The starting design is a helical minibinder of 90 residues, set against a bacterial transcriptional regulator of the BlaI/MecI/CopY family.

Target: MGIRATEGAAGKAEPGSGDATPDRRSRIMGDLEAAVMDCVWELGTASVRDVHRCLLVRKPIAYTTVMTVMSRLAAKGMLVARPLERAYLYEATTGRHEFYAGVIRDFMSDALAGADRAVLAQFVDTVTERDREQLELLAQIIEEKRREGLSPR

Starting design: MSKKELEELKEKAIALEANYDVADKGEYLLKEGFPDEEEKAKFWKEFVKDNNKIMELLEEGDFEEAKKAIAEFEKKVKKEAKKQEKKKKQ

Structure prediction before any mutation:
């Protein structure tokens, strides 16, 4: 179905109309929001012009679109903006790994609370469609964790 | 890449930096300078319009018109900044 409707976040990507179905990162953030966060994580501290330059390498984009997205990410608490002389500087409130670990944790918490076999099977099917090597790696990691005998939290 | 293409890239980069300098001032004004939400919204609408036109001209390679548009954009941003600063001093 769709992501939560927020202005400018997800755009109007249709299933099957682009090259790929939006991944889970896209469902949490729109494609442009994800690209902006990637730039900020890479740069560490970034103004709107810094992110605009970063994104222009890949495709044309309006400066004001970048400003709007960064303001929205700050309103969501994903960026924090601080004034410095001539510009506002933005930093991510969490690192890339910490952010995605939280996304996975929230997903697993919800899935464990109410997931049945069909939901888990659908997840595996999605991974299988994308990349068989990723499925093999996931299976290895799961088996290693089971063999360790440690109690998950 | 020809010498002509290189010169166009240089001219585009210079104009883009000039636009960034003006746009940074506009961002500062938008975040700090408007106690009145209606005035802020009106300024934002003009800011978007002006900046989008400048980006369009740069993409088309019309650098003389881009420079003129940037100069007008700067005048509007500076005028608005002065206007809002006076209201704060009352």
């Amino acid at each position: 179905m769709g992501i939560r409707a927020t202005e400018g976040a997800a755009g109007k990507a249709e299933p099957g109309s682009g090259d790929a179905t939006p991944d889970r990162r896209s469902r949490i953030m729109g494609d442009l929001e994800a690209a902006v966060m990637d730039c900020v994580w890479e740069l560490g501290t970034a103004s709107v012009r810094d992110v605009h330059r970063c994104l222009l390498v890949r495709k044309p984009i309006a400066y004001t679109t970048v400003m709007t997205v960064m303001s929205r990410l700050a309103a969501k608490g994903m960026l924090v903006a601080r004034p410095l002389e001539r510009a506002y500087l933005y930093e991510a409130t969490t690192g890339r790994h910490e952010f995605y670990a939280g996304v996975i944790r929230d997903f697993m918490s919800d899935a464990l609370a109410g997931a049945d076999r069909a939901v888990l099977a659908q997840f595996v099917d999605t991974v299988t469609e994308r990349d068989r090597e990723q499925l093999e790696l996931l299976a290895q990691i799961i088996e290693e964790k089971r063999r360790e005998g440690l109690s998950p939290r | 890449m020809s010498k002509k293409e290189l010169e166009e890239l240089k001219e585009k980069a210079i104009a883009l930096e000039a636009n960034y300098d003006v746009a940074d001032k506009g961002e500062y004004l938008l975040k700090e300078g408007f106690p009145d939400e209606e005035e802020k919204a009106k300024f934002w609408k003009e800011f978007v319009k002006d900046n989008n036109k400048i980006m369009e001209l740069l993409e088309e390679g019309d650098f003389e018109e881009a420079k003129k548009a940037i100069a007008e954009f700067e005048k509007k941003v500076k005028k608005e900044a002065k206007k809002q600063e006076k209201k704060k001093k009352q």

The binder's first helix offers Glu17, Asp21 and Asp24 to the target's Arg49, with Glu17 also reaching Arg53, and lays Tyr20 against those arginines, His52 and Tyr63. Farther along, Tyr28, Lys31 and Glu32 meet the target's strand residue Tyr88. The second helix covers the target's Thr64 and Met67, using Trp44, Phe47, Val48 and Asn51. All structures and binding effects described here are computed, not measured.

## Variant 1: E27Y+N51F

Modelled with the target, E27Y+N51F is seemingly a far weaker binder than the starting design, which remains the running best. The binder's Glu27 lay against the target's Met67 and hydrogen-bonded to Tyr90, while Asn51 touched the target's Thr64. With aromatic rings at both positions, no reliable complex emerges. Crowding is plausible, but neither substitution can be singled out.

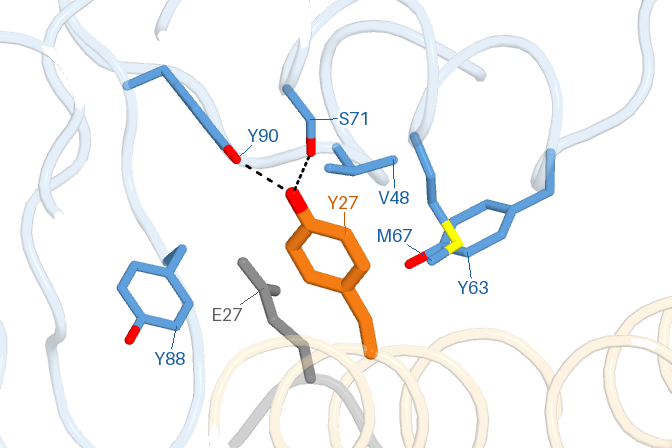
E27Y near the target's Tyr63, Met67 and Tyr90, with the old side chain gray, the new one orange and target residues blue. Each close-up shows one of several predicted models, with close polar atoms joined by dashes; only those that persist from model to model count as bonds in the text.

## Variant 2: A23Q+K31H

A23Q+K31H is likely detrimental to binding relative to the running best, and is dropped. Gln23 still touches the target's Tyr63, and His31 keeps the lysine's contact with the target's Tyr88 and hydrogen bond to Tyr90. The binder's Asn52 loses its hydrogen bond to the target's Thr64, but Glu27 and Phe47 gain contacts, so the decline has no clear explanation.

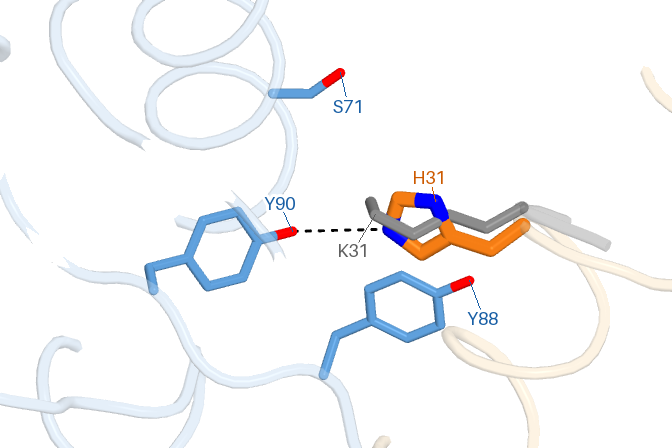
K31H beside the target's Ser71, Tyr88 and Tyr90.

## Variant 3: Y20V+Y28L

Predicted binding after Y20V+Y28L moves sharply downward, and the running best stands. The binder's Tyr20 spanned the target's Arg49, His52, Arg53 and Tyr63, and Tyr28 rested on the target's Pro83 and Tyr88. Smaller aliphatic side chains offer neither a flat ring nor a hydroxyl, which may be why the variant cannot be placed with confidence.

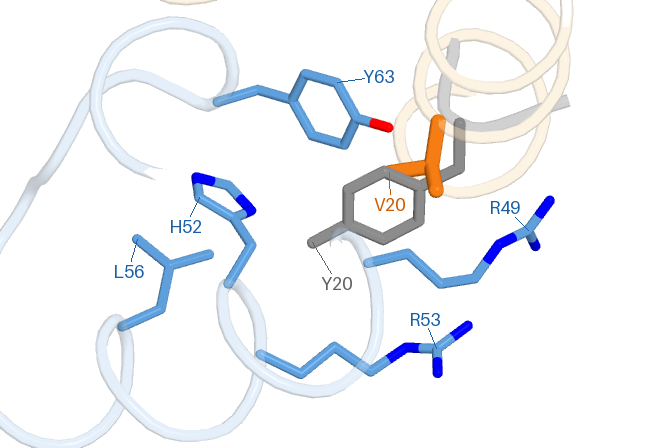
Y20V overlaid on the earlier pose, among the target's Arg49, His52, Arg53 and Tyr63.

## Variant 4: E17D+D24E

For this binder, E17D+D24E is predicted to help binding, and it becomes the running best. The shorter Asp17 gives up the salt bridges to the target's Arg49 and Arg53, only grazing Arg49. The longer Glu24 keeps its Arg49 salt bridge and trades a hydrogen bond with the target's Tyr63 for contact with Ala87. Both charges are preserved, so the gain may reflect better-matched side-chain lengths.

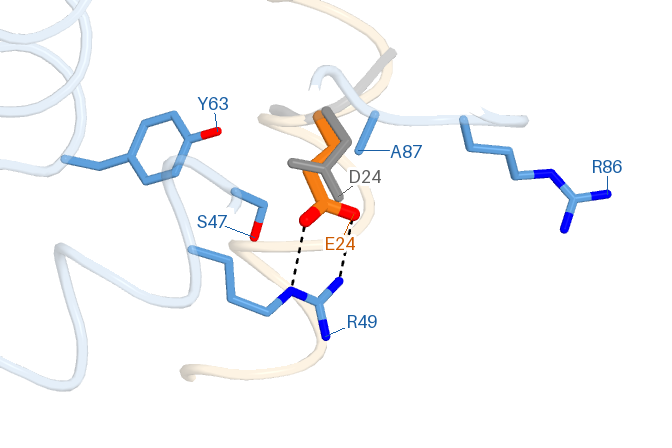
D24E with the target's Arg49, Tyr63 and Ala87.

## Variant 5: E24K+E32Y

In the modelled complex, E24K+E32Y appears to bind much more weakly than the running best and is discarded. No dependable pose is found. Lys24 puts a positive charge where glutamate paired with the target's Arg49, so repulsion is a reasonable suspect, although Tyr32 also replaces a glutamate that hydrogen-bonded to the target's Tyr88.

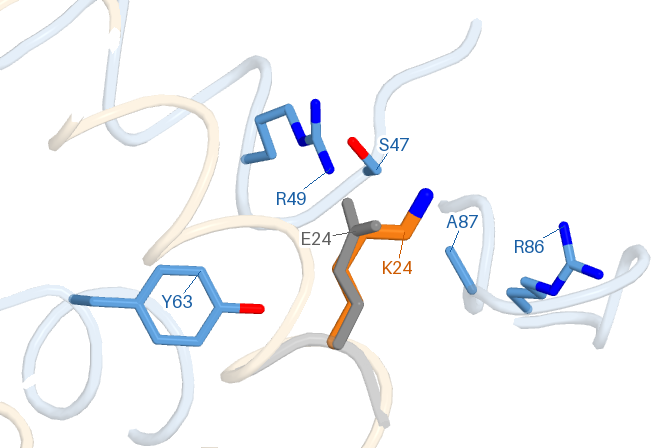
E24K overlaid on the earlier pose, near the target's Arg49 and Ala87.

## Variant 6: Y20L+E27F

Y20L+E27F is likely to be very detrimental to binding, leaving the running best unchanged. Leucine cannot make Tyr20's hydrogen bond to the target's His52, nor phenylalanine Glu27's to the target's Tyr90. The complex becomes uncertain, suggesting that hydrophobic bulk is a poor replacement for at least one of these side chains.

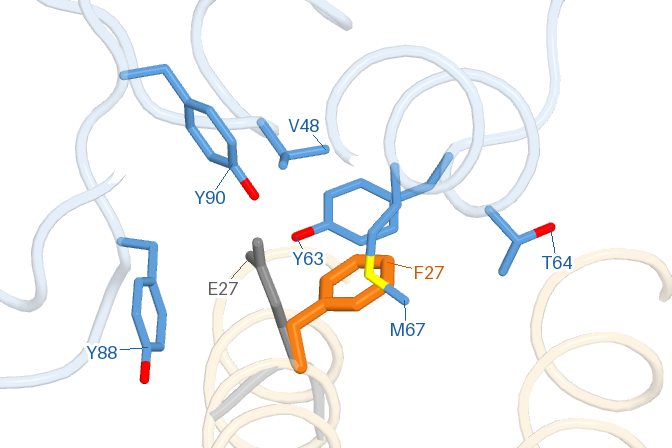
E27F overlaid on the earlier pose, near the target's Tyr63, Met67 and Tyr90.

## Variant 7: L16W+L30G

After L16W+L30G, computed binding falls far below the running best, and the pair is rejected. The binder's Leu16 touched the target's Leu56, and Leu30 only brushed the target's Met67, yet the variant has no convincing placement. Tryptophan may be too large here, or glycine may loosen the first helix.

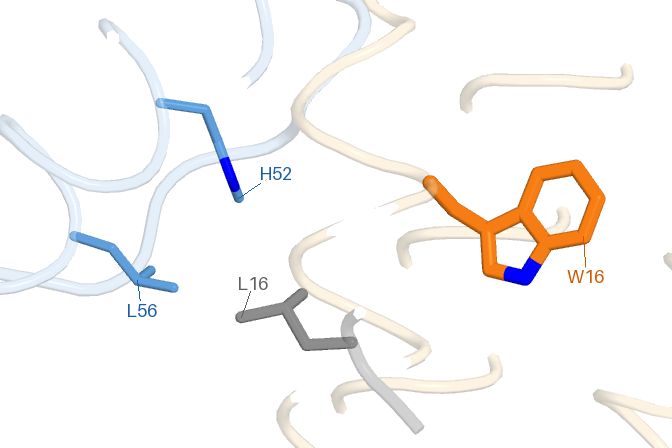
L16W overlaid on the earlier pose, beside the target's His52 and Leu56.

## Variant 8: E32Y+M55T

E32Y+M55T is expected to hinder binding and is not kept. Tyr32 retains the hydrogen bond to the target's Tyr88 and adds contact with Pro83. Thr55 loses methionine's contact with the target's His52 and only skims Ile61, Ala62 and Tyr63, which could account for the decline. Elsewhere, the binder's Asn51 gains hydrogen bonds to the target backbone, while Glu27 loses its bond to the target's Tyr90. Since Tyr32 permits a pose here, Lys24 looks the likelier problem in variant 5.

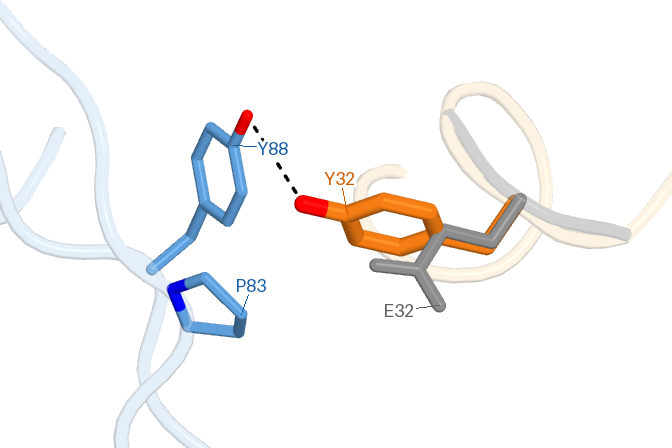
E32Y against the target's Pro83 and Tyr88.

## Variant 9: N19F+K40E

The modelled N19F+K40E variant is seemingly a stronger binder and takes over as the running best. Neither original residue made steady contact. Phe19 now lies against the target's Tyr63, and Glu40 just reaches the target's Gly2. The binder's Glu27 gains contact with the target's Val48 but loses its Tyr90 hydrogen bond, Met55 reaches the target's Leu56, and Glu32 lies less closely against the target's Tyr88. The new aromatic contact is an attractive explanation, though the charge reversal may also contribute.

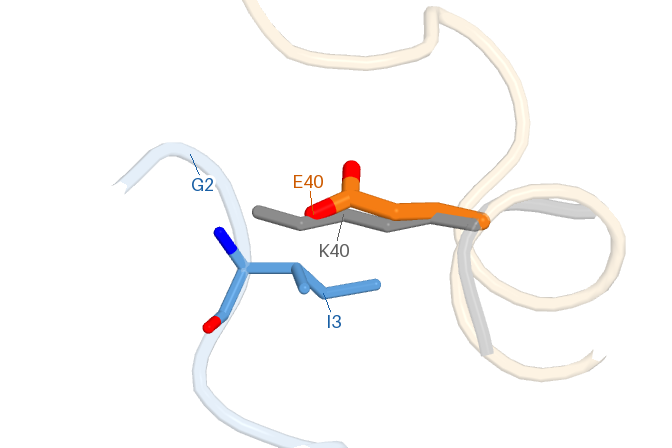
K40E near the target's Gly2 and Ile3.

## Variant 10: L16Y+E37D

Relative to the running best, L16Y+E37D is likely to harm binding severely, and it is set aside. The binder's Leu16 made only slight contact with the target's Leu56, and Glu37 had no steady partner, so lost contacts hardly explain the lack of a credible pose. As in variant 7, a large ring at position 16 may fit poorly.

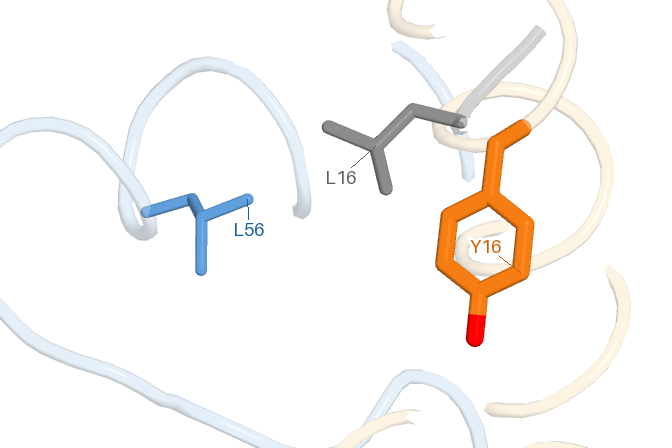
L16Y overlaid on the earlier pose, beside the target's Leu56.

## Variant 11: Y28K+M55L

With Y28K+M55L, predicted binding moves neither up nor down appreciably, so the running best is retained. Lys28 keeps the tyrosine's contact with the target's Tyr88 but not with Arg86 or Ala87, and the binder's Glu32 loses its hydrogen bond to Tyr88. Leu55 still touches the target's His52, exchanging Leu56 for Ala62. A ring at position 28 thus seems dispensable, which points toward Val20 in variant 3.

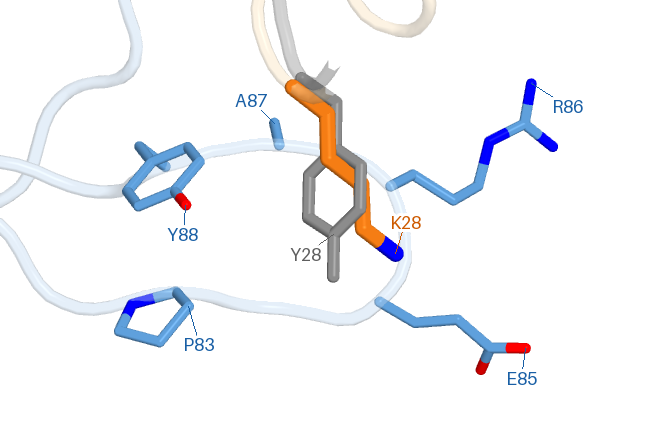
Y28K near the target's Arg86, Ala87 and Tyr88.

## Variant 12: K53R+K89A

K53R+K89A is predicted to be binding-neutral and is not carried forward. These binder positions, in the second and third helices, make no steady contact with the target before or after substitution.

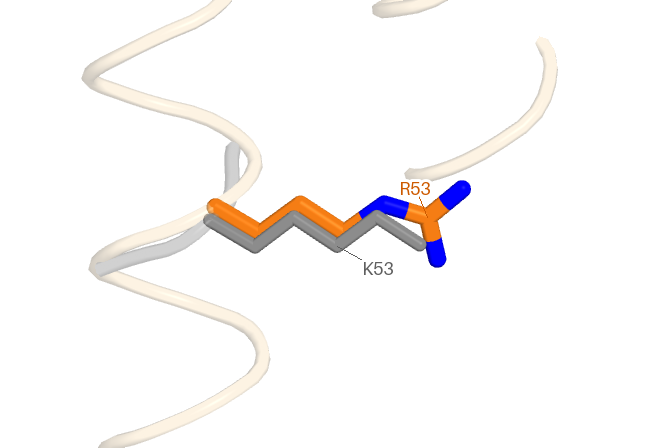
K53R, with no target residue close enough to be drawn.

## Variant 13: E40P+N51S

Modelled with the target, E40P+N51S seems no different as a binder, and the running best stays. Pro40 loses the faint contact with the target's Gly2, and Ser51 touches the target's Thr64 more lightly than asparagine did. The binder's Glu32 settles back against the target's Tyr88, while Tyr28 leaves Ala87. Glu40 therefore appears unnecessary, favoring Phe19 as the source of the gain in variant 9.

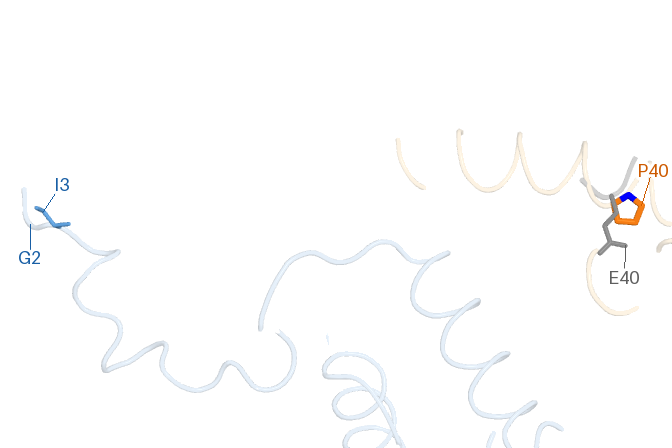
E40P near the target's Gly2 and Ile3.

## Variant 14: F19Y+E40D

F19Y+E40D is likely neutral for binding and is not adopted. Tyr19 meets the target's Tyr63 more lightly than phenylalanine did, while Asp40 forms a salt bridge with the target's Arg4. The effects may cancel, or both may be small.

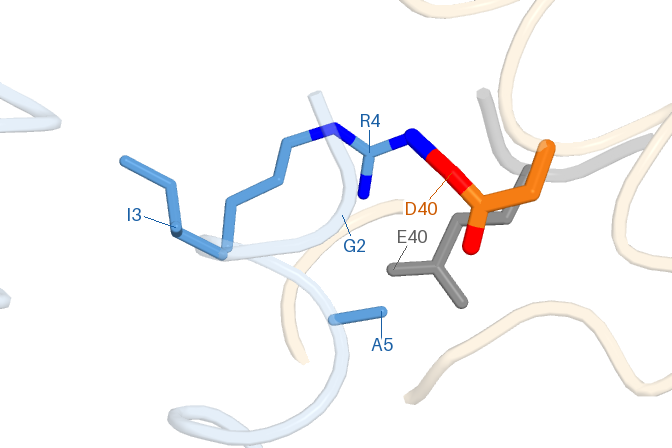
E40D alongside the target's Gly2, Ile3, Arg4 and Ala5.

## Variant 15: D17M+D21E

Computed binding after D17M+D21E drops steeply, and the running best holds. In the running best, Asp17 pairs with the target's Arg53 and Asp21 with Arg49. Methionine removes one charge and glutamate extends the other, and the complex can no longer be modelled reliably. Either change could upset the fit to these arginines.

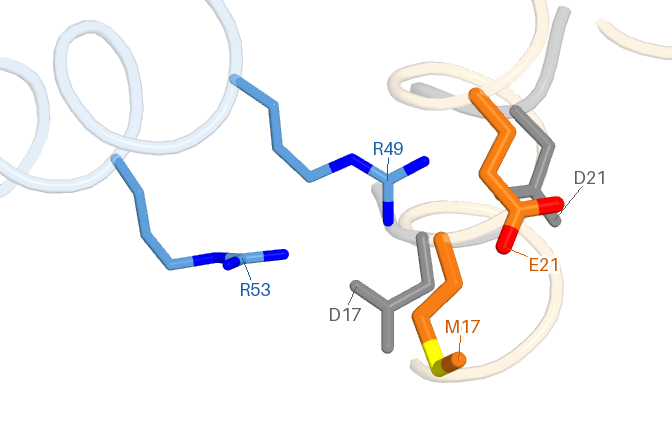
D17M+D21E overlaid on the earlier pose, facing the target's Arg49 and Arg53.

## Variant 16: D17E+Y20Q

D17E+Y20Q is expected to hinder binding greatly and is discarded. The binder adopts a different pose, in which Glu17 has no steady partner and Gln20 lies against the target's Met67, having lost the tyrosine's contacts around His52. Because Glu17 was compatible with the starting pose, losing Tyr20 is the more probable cause.

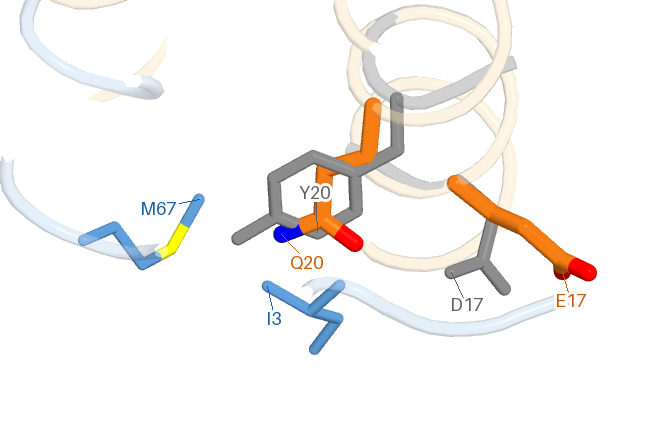
D17E+Y20Q in the variant's pose, with the target's Ile3 and Met67.

## Variant 17: E24W+E40Y

The modelled E24W+E40Y variant is seemingly a far weaker binder and is rejected. Trp24 touches the target's Ala87 but cannot form the Arg49 salt bridge, while Tyr40 meets the target's Lys12 and hydrogen-bonds to the backbone of Ala13. The pose shifts, separating the binder's Tyr28 from Ala87 and Trp44 from the target's Thr64. Position 40 has accepted varied side chains, so the lost acid at 24 is the stronger suspect.

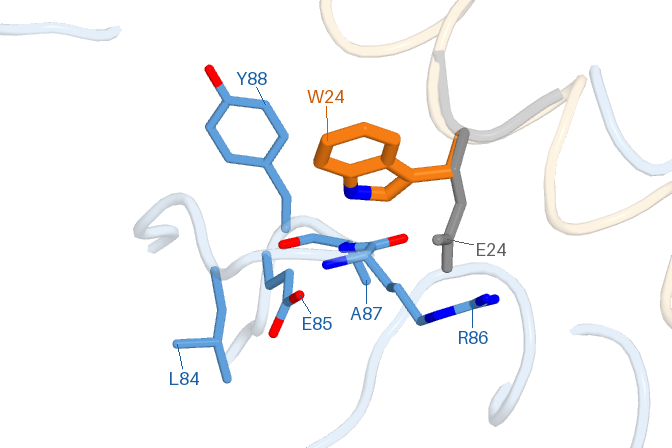
E24W near the target's Arg86, Ala87 and Tyr88.

## What the target favors

The best design overall is variant 9, carrying E17D+N19F+D24E+K40E. It has a confidently modelled interface and is predicted to bind better than the starting design.

Final design: MSKKELEELKEKAIALDAFYDVAEKGEYLLKEGFPDEEEEAKFWKEFVKDNNKIMELLEEGDFEEAKKAIAEFEKKVKKEAKKQEKKKKQ

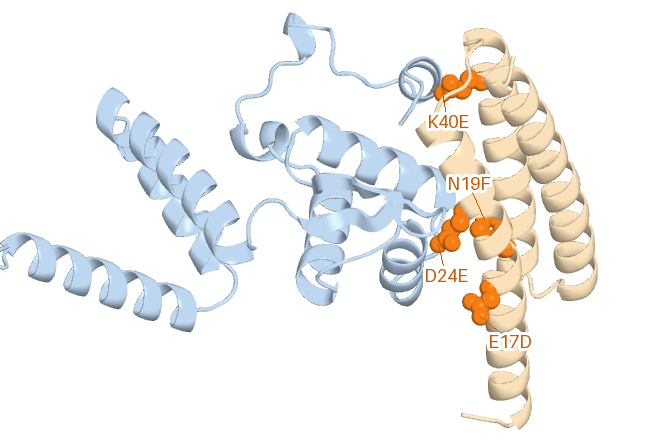
The final complex, with the target pale blue, the binder pale orange and the substituted side chains as orange spheres.

The predictions favor acidic binder residues facing the target's arginines: Asp17 for Arg53, and Asp21 and Glu24 for Arg49. They favor tyrosine at binder position 20, spanning those arginines, His52 and Tyr63, and phenylalanine at 19, against Tyr63. The binder's Glu27 hydrogen-bonds to that same tyrosine, Lys31 and Glu32 supply hydrogen bonds to the target's Tyr90 and Tyr88, and a medium-sized hydrophobic residue at 55 suits the target's His52. The binder's Trp44, Phe47 and Val48 cover the target's Thr64 and Met67 region, although their importance is untested. Binder positions 28, 40, 53 and 89 appear more permissive.

Since every substitution came in a pair, the cautions are inferences. The predictions argue against replacing Tyr20 with a smaller side chain, giving up the acids at 17 or 24, or introducing aromatic rings at 16 or 27.